# Side-chain preferences of a minibinder against an actinomycete M12A peptidase domain

The target was a peptidase M12A domain-containing protein from Actinomycetes, possibly represented by a single domain. Its binding site combined a helix rich in aromatic residues, a glycine-rich strand, and neighbouring histidines and charged side chains.

Target sequence: MAAAAGGIAALGSGALTGTAQAAPAAADPPTGTVRVFWLRPSDVANDSRYPNGITTVMQEAQRFYRQELGVTFRLNSPVVEAVQGNHPRSWYENTPNGGDAYWWVVFNMQQELMARFGLGAPDQRWLCVGEAGAEEAGVSGGGGGGGWVLLSGHDADGAAGVNGPMNRWYGGMVHELGHALGLPDSTFTDGTPMSASFYDYPNCHFSQQQKTGMRNGPYGRFLS

Starting sequence of the 63-residue minibinder: MDPSQRPTFRAFEAFYSQFAGPDAPPLFTEEEYDRYDENLDLFFRAFAERMREFGFYFDPDFF

All structures and effects described here came from computational prediction, and real binding may differ. Each variant was made from, and compared with, the current lead, meaning the best design up to that point. Edited positions always belong to the binder.

## 1. F44→R and F56→V

Together, F44→R and F56→V were predicted to diminish binding greatly. In the starting design, F44 in the third helix had no stable partner, while the loop residue F56 lay against target G143, G144, G145 and L150. The variant could not be placed reliably on the target. The former contacts made the loss of F56 the likelier cause, although the pair did not separate the two effects.

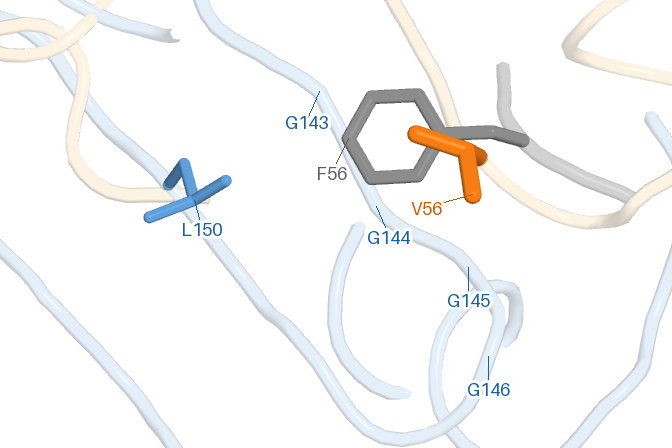
F56→V overlaid on the earlier pose near target G143–G146 and L150, with the old side chain gray, the new one orange and target residues blue. Each close-up shows one of several predicted models, with close polar atoms joined by dashes; the description keeps to bonds found in a majority of the models.

## 2. F12→E and Y57→K

The edits F12→E and Y57→K were expected to reduce affinity sharply. F12, in the first helix, had rested on target W103 and W104. Y57, in the binder's strand, had formed a backbone hydrogen bond with target G144 and leaned against H179 and P184. No dependable complex emerged, plausibly because flexible, charged side chains were poor substitutes for rings at these surfaces.

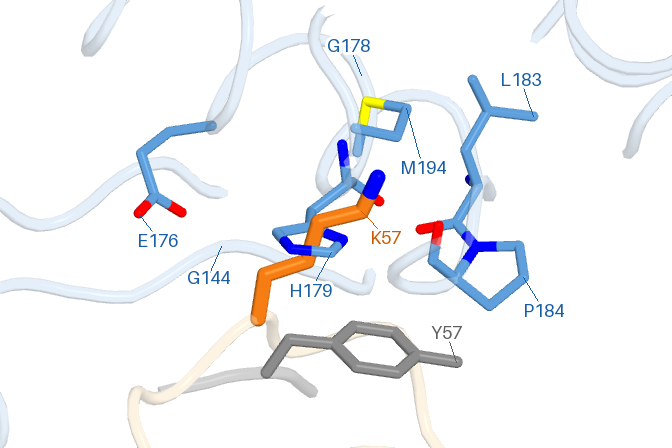
Y57→K overlaid on the earlier pose, with target G144, H179 and P184.

## 3. Y57→R

On its own, Y57→R was predicted to diminish binding. The binder's position became uncertain, leaving the arginine's contacts unknown. Since arginine can in principle make the same backbone bond to target G144, the loss probably reflected the fit of the tyrosine ring against target H179 and P184.

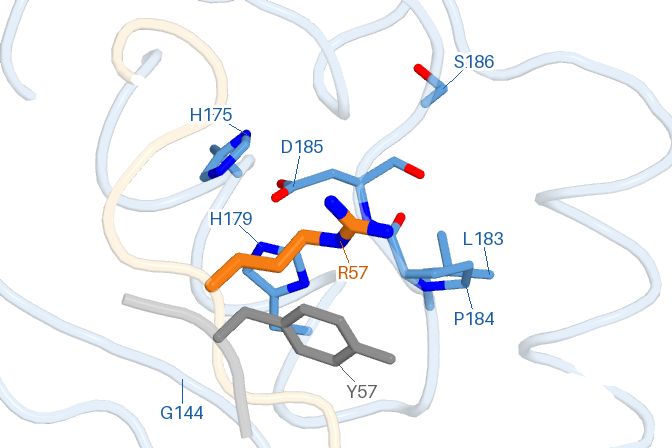
Y57→R superimposed on the earlier pose beside target H179, P184 and D185.

## 4. F56→V

A large reduction in affinity was expected from F56→V alone. Again there was no reliable placement, so this edit was sufficient to account for the first variant's result. Glycines leave their backbone exposed, and target G143–G145 thus offered a flat surface that a phenyl ring could cover but a short, branched valine presumably could not. The starting design remained the current lead.

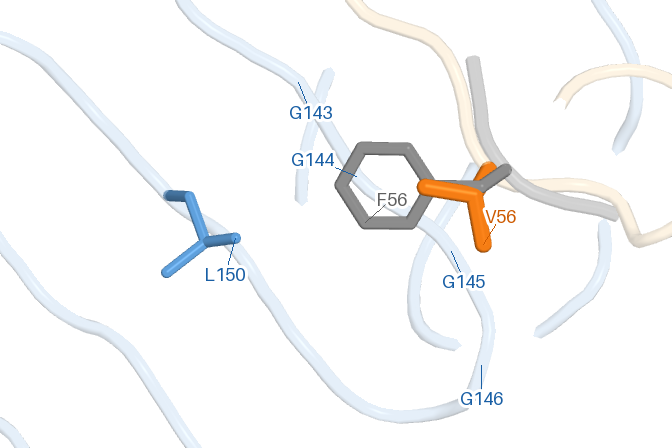
F56→V with target G143–G146 and L150.

## 5. L40→R, D59→H and F63→R

Combining L40→R, D59→H and F63→R was predicted to boost binding. L40 in the third helix had lacked a lasting contact, whereas the longer, polar R40 hydrogen-bonded to the target loop at N97 and G98. H59 kept the strand's backbone bond to target G142 and added packing and hydrogen bonds with H175 and H179. At the binder's C-terminus, R63 exchanged a backbone bond to target R168 for one to Y199 and also bonded to H154.

Any of these polar contacts might have contributed. All three edits were carried forward in the current lead.

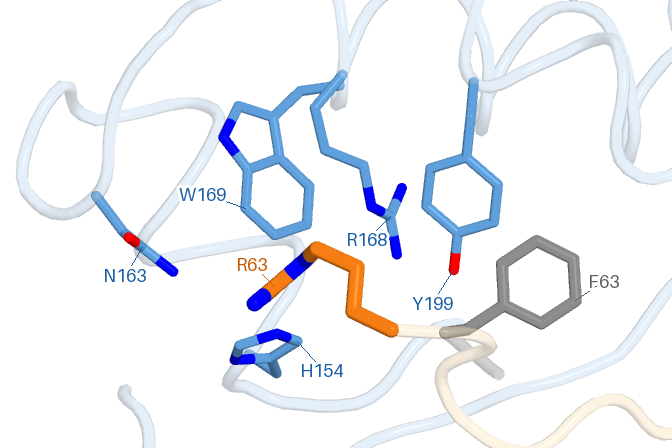
F63→R near target H154, R168 and Y199, with the old binder overlaid on the new pose.

## 6. F47→L, P60→D and R63→E

Predicted binding was essentially unchanged by F47→L, P60→D and R63→E. The smaller L47 in the third helix no longer reached target W103. In the final loop, D60 hydrogen-bonded to target Y102 but approached the like-charged D100, while E63 lost the bond to target H154 and settled against Y199. Gains and losses may have cancelled, and the edits were not kept.

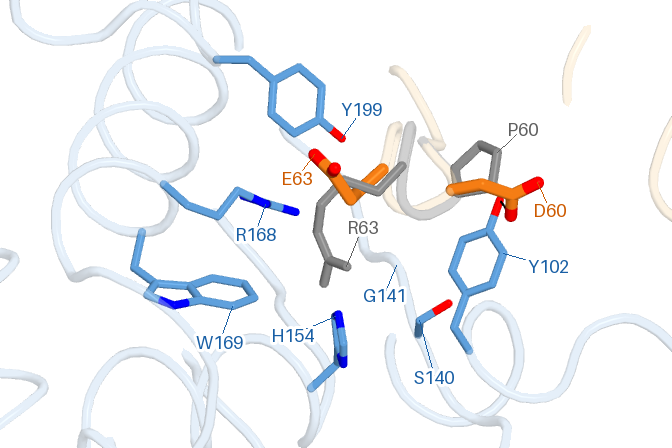
R63→E and P60→D with target Y102, H154 and Y199.

## 7. H59→V and D61→M

The pair H59→V and D61→M was expected to reduce affinity. V59 preserved the backbone bond to target G142 but lost the contacts with H175 and H179. The loop residue D61 had formed a salt bridge with target R168 and a hydrogen bond with H154, whereas methionine merely rested on target G141. Both edits removed polar interactions, and either could have been responsible.

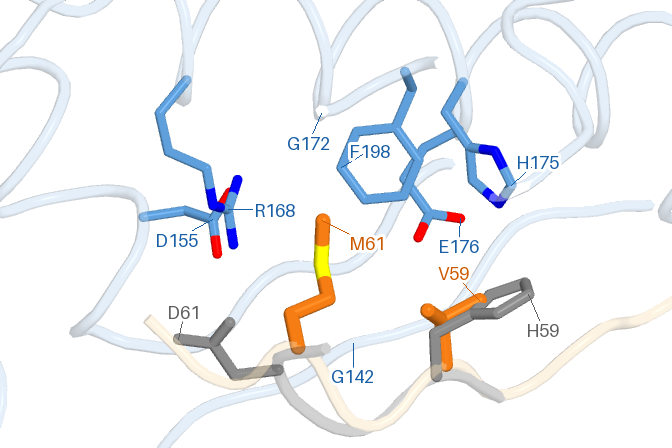
H59→V and D61→M with target G142, R168 and H175.

## 8. F44→I and Y57→L

With F44→I and Y57→L, binding was predicted to diminish severely. In the current lead, F44 had contacted target D100, W103 and W104, and Y57 had still lain on target H179 and P184. The variant yielded no trustworthy arrangement. This agreed with a preference for tyrosine at position 57, though isoleucine at 44 may have added to the loss.

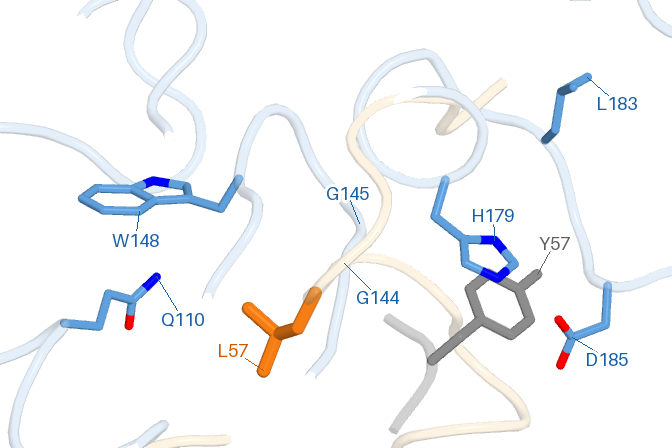
Y57→L overlaid on the earlier pose near target G144, H179 and L183.

## 9. F19→H

The single edit F19→H was expected to reduce affinity. F19, in the first helix, had packed against target A121 and G146, while histidine only grazed Q110, A121 and G145. The adjacent binder residue Q18 gained a hydrogen bond to target Q111 but left A121. The more polar ring apparently gave up packing without forming a hydrogen bond of its own.

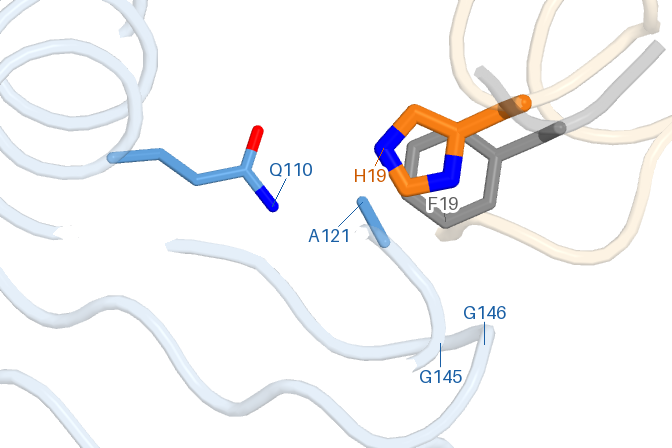
F19→H with target Q110, A121, G145 and G146.

## 10. F12→L and F56→R

Introducing F12→L with F56→R was predicted to diminish binding greatly. L12 retained contact with target F107 but lost W103 and W104, and R56 found no stable partner. The binder shifted, bringing its F19 onto target G143 and G144, which F56 had covered. The vacated glycine surface was a plausible cause, but the edit at position 12 could also have mattered.

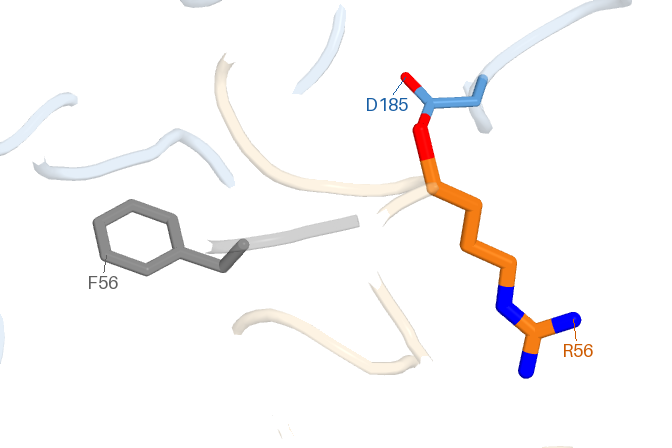
F56→R near target D185, with the old binder overlaid on the new pose.

## 11. F15→I and F19→N

Expected affinity stayed about level after F15→I and F19→N. In the first helix, F15 had touched target V106, F107, Q110 and L150, and isoleucine maintained hydrophobic contact through W104 and F107. N19 replaced the former ring packing with a hydrogen bond to target Q110, which may have supplied compensation that histidine had not. The current lead was retained.

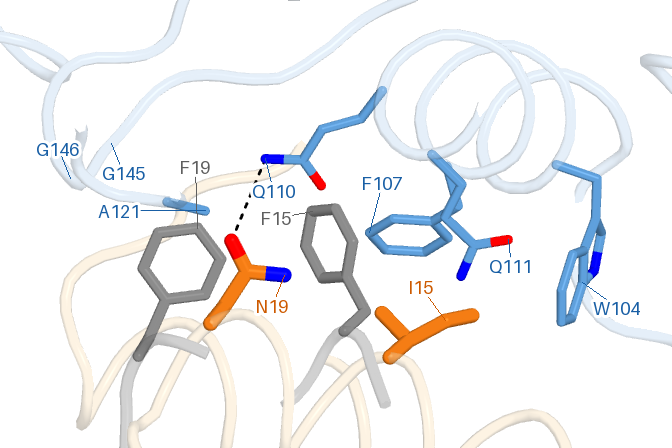
F15→I and F19→N with target W104, F107, Q110 and A121.

## 12. D61→N

The edit D61→N was predicted to diminish binding. Asparagine lost the salt bridge to target R168 and the contacts with H154, bonding to S140 instead. Because the two side chains are nearly the same size, the comparison pointed to the negative charge as the useful feature. It also suggested that D61→M had contributed to the result of variant 7.

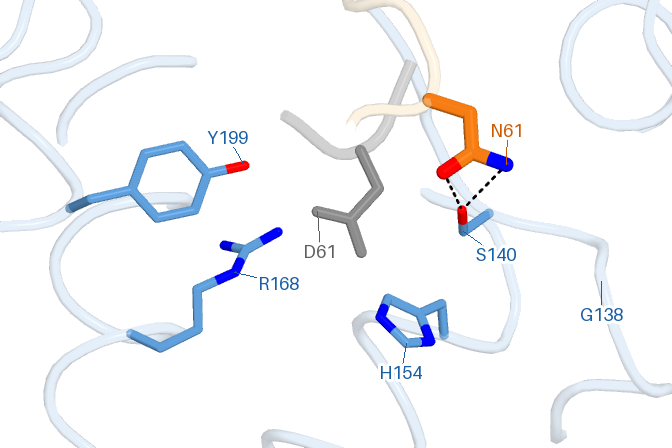
D61→N with target S140, H154 and R168.

## 13. F54→V

The edit F54→V was expected to enhance affinity. Neither side chain at this third-helix position made a persistent contact with the target, so the contacts offered no direct explanation. Packing changed elsewhere: binder F47 reached target F107, for example, while binder F15 left target Q110 and L150. This variant became the current lead.

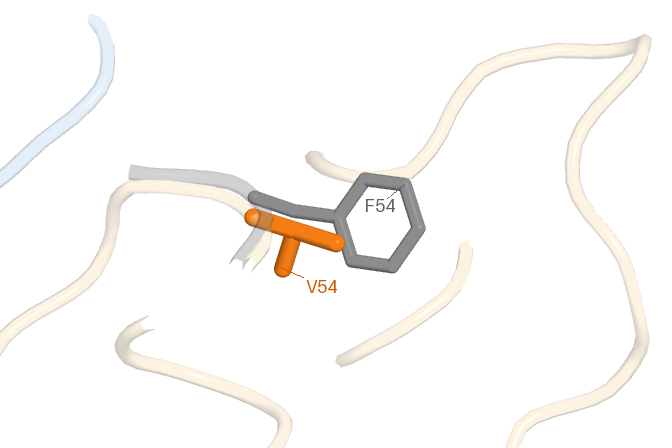
F54→V, with no target residue near enough to be drawn.

## 14. F19→S and F56→H

A steep reduction in affinity was expected for F19→S with F56→H. F19 had touched target G146, and F56 had spanned target V106, G143–G145 and L150. The complex could no longer be modelled with confidence. Histidine, though flat, may have been too small and polar for position 56, but its effect could not be separated from that of the serine.

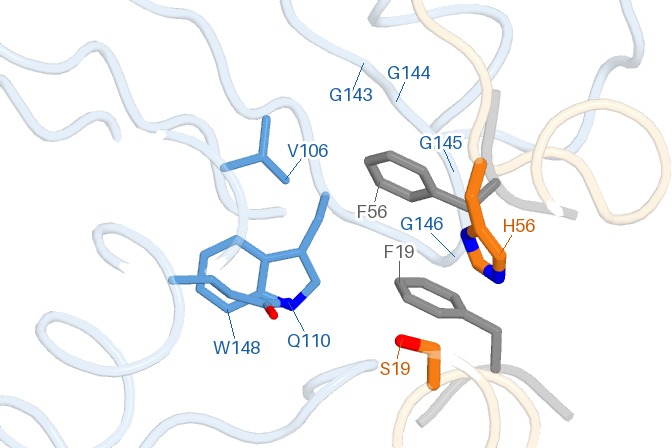
F56→H and F19→S overlaid on the earlier pose, with target V106, Q110 and G143–G146.

## 15. F47→T, F58→S and H59→Y

Jointly, F47→T, F58→S and H59→Y were predicted to diminish binding by a wide margin. F47 had met target W103 and F107, and the strand residue F58 had nestled among target Y102, W103, V106 and F107. Their small, polar replacements reached only W103. Y59 lost the backbone bond to target G142 and the histidine's side-chain contacts, making a backbone bond to target Y102 instead. Reduced aromatic packing and disrupted strand pairing were both plausible causes.

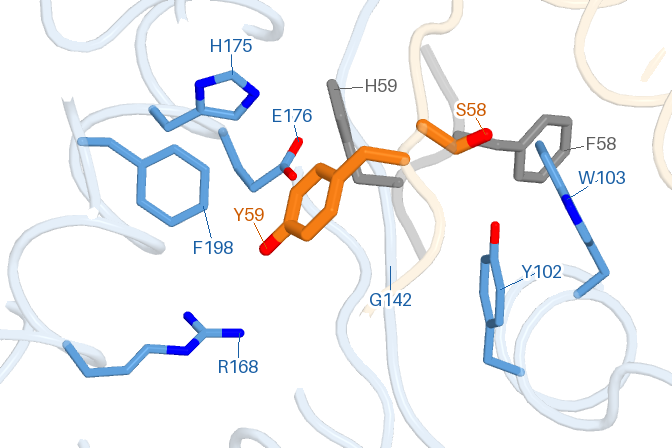
H59→Y and F58→S with target Y102, W103, G142 and H175.

## 16. F44→D and H59→N

The combination of F44→D and H59→N was predicted to boost binding. D44 stayed against target W103 but left G98 and G99. N59 kept the backbone bond to target G142 while giving up contacts with H175, E176, H179 and D185. Elsewhere, binder P7 came to rest on target P96.

These changes, mostly losses, did not readily explain the gain, but they indicated that neither ring was required. Both edits entered the current lead.

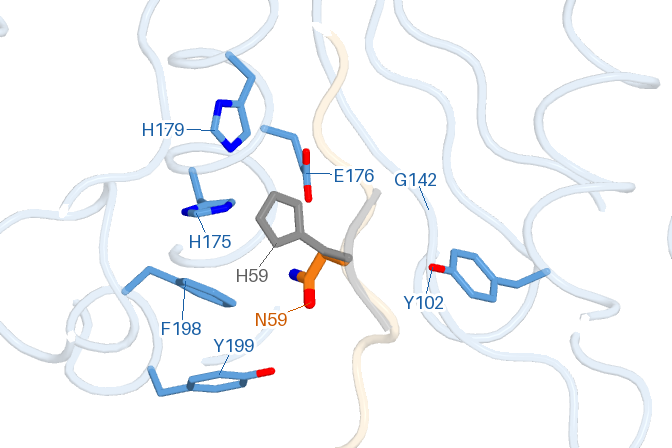
H59→N with target G142, H175, E176 and H179.

## 17. Y36→N and F56→Q

Pairing Y36→N with F56→Q was expected to reduce affinity greatly. Y36, in the second helix, had only brushed target G98 and G99, whereas F56 had covered the target's glycine strand, V106 and L150. No credible placement was found. As in the other variants edited at position 56, losing the phenyl ring seemed the likeliest cause, and the current lead stood.

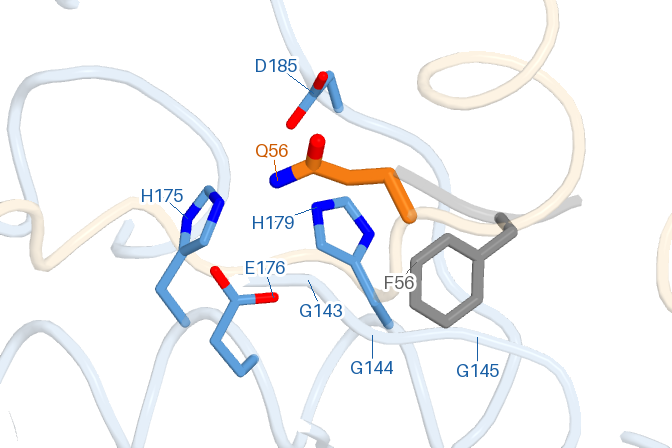
F56→Q overlaid on the earlier pose near target G143–G145, H175 and H179.

## The final design and the target's preferences

The best design was variant 16, which differed from the start by L40→R, F44→D, F54→V, D59→N and F63→R. Its interface was modelled with confidence, and the edits together were predicted to boost binding greatly.

Final sequence: MDPSQRPTFRAFEAFYSQFAGPDAPPLFTEEEYDRYDENRDLFDRAFAERMREVGFYFNPDFR

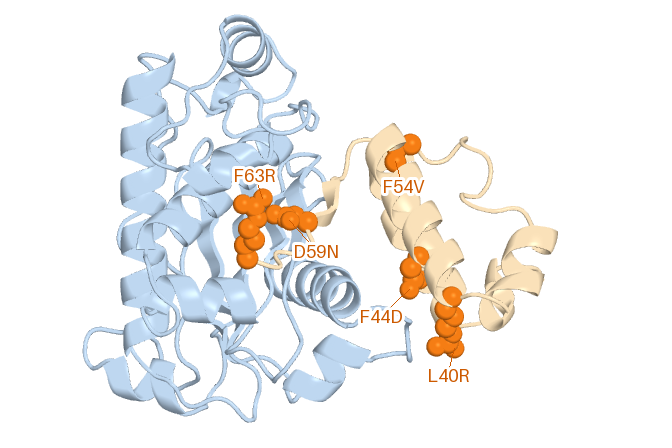
The whole final complex, with the target pale blue, the binder pale orange and side chains that differ from the start as orange spheres.

The predictions favored an interface carried by binder positions 56–61. Single edits supported phenylalanine at 56 over the target's glycine strand, tyrosine at 57 against target H179 and P184, and a negatively charged aspartate at 61 facing target R168. Every successive lead also paired the backbones of positions 57 and 59 with target G144 and G142. Position 59 accommodated several polar side chains, with asparagine in the best design.

Around this core, binder F12, F15, F47 and F58 covered the target's aromatic helix. Evidence here came only from combined edits, in which isoleucine at 15 and leucine at 47 were tolerated, while variants lacking F12 or F58 fared far worse. Position 19 preferred phenylalanine to histidine, although asparagine was accepted alongside I15. Valine was favored at 54 without a direct contact, and R40, D44 and R63 were supported only as parts of combinations.

The predictions argued against short, polar or charged replacements for F56, non-aromatic residues at 57, neutralising D61, and removing several rings from the interface at once.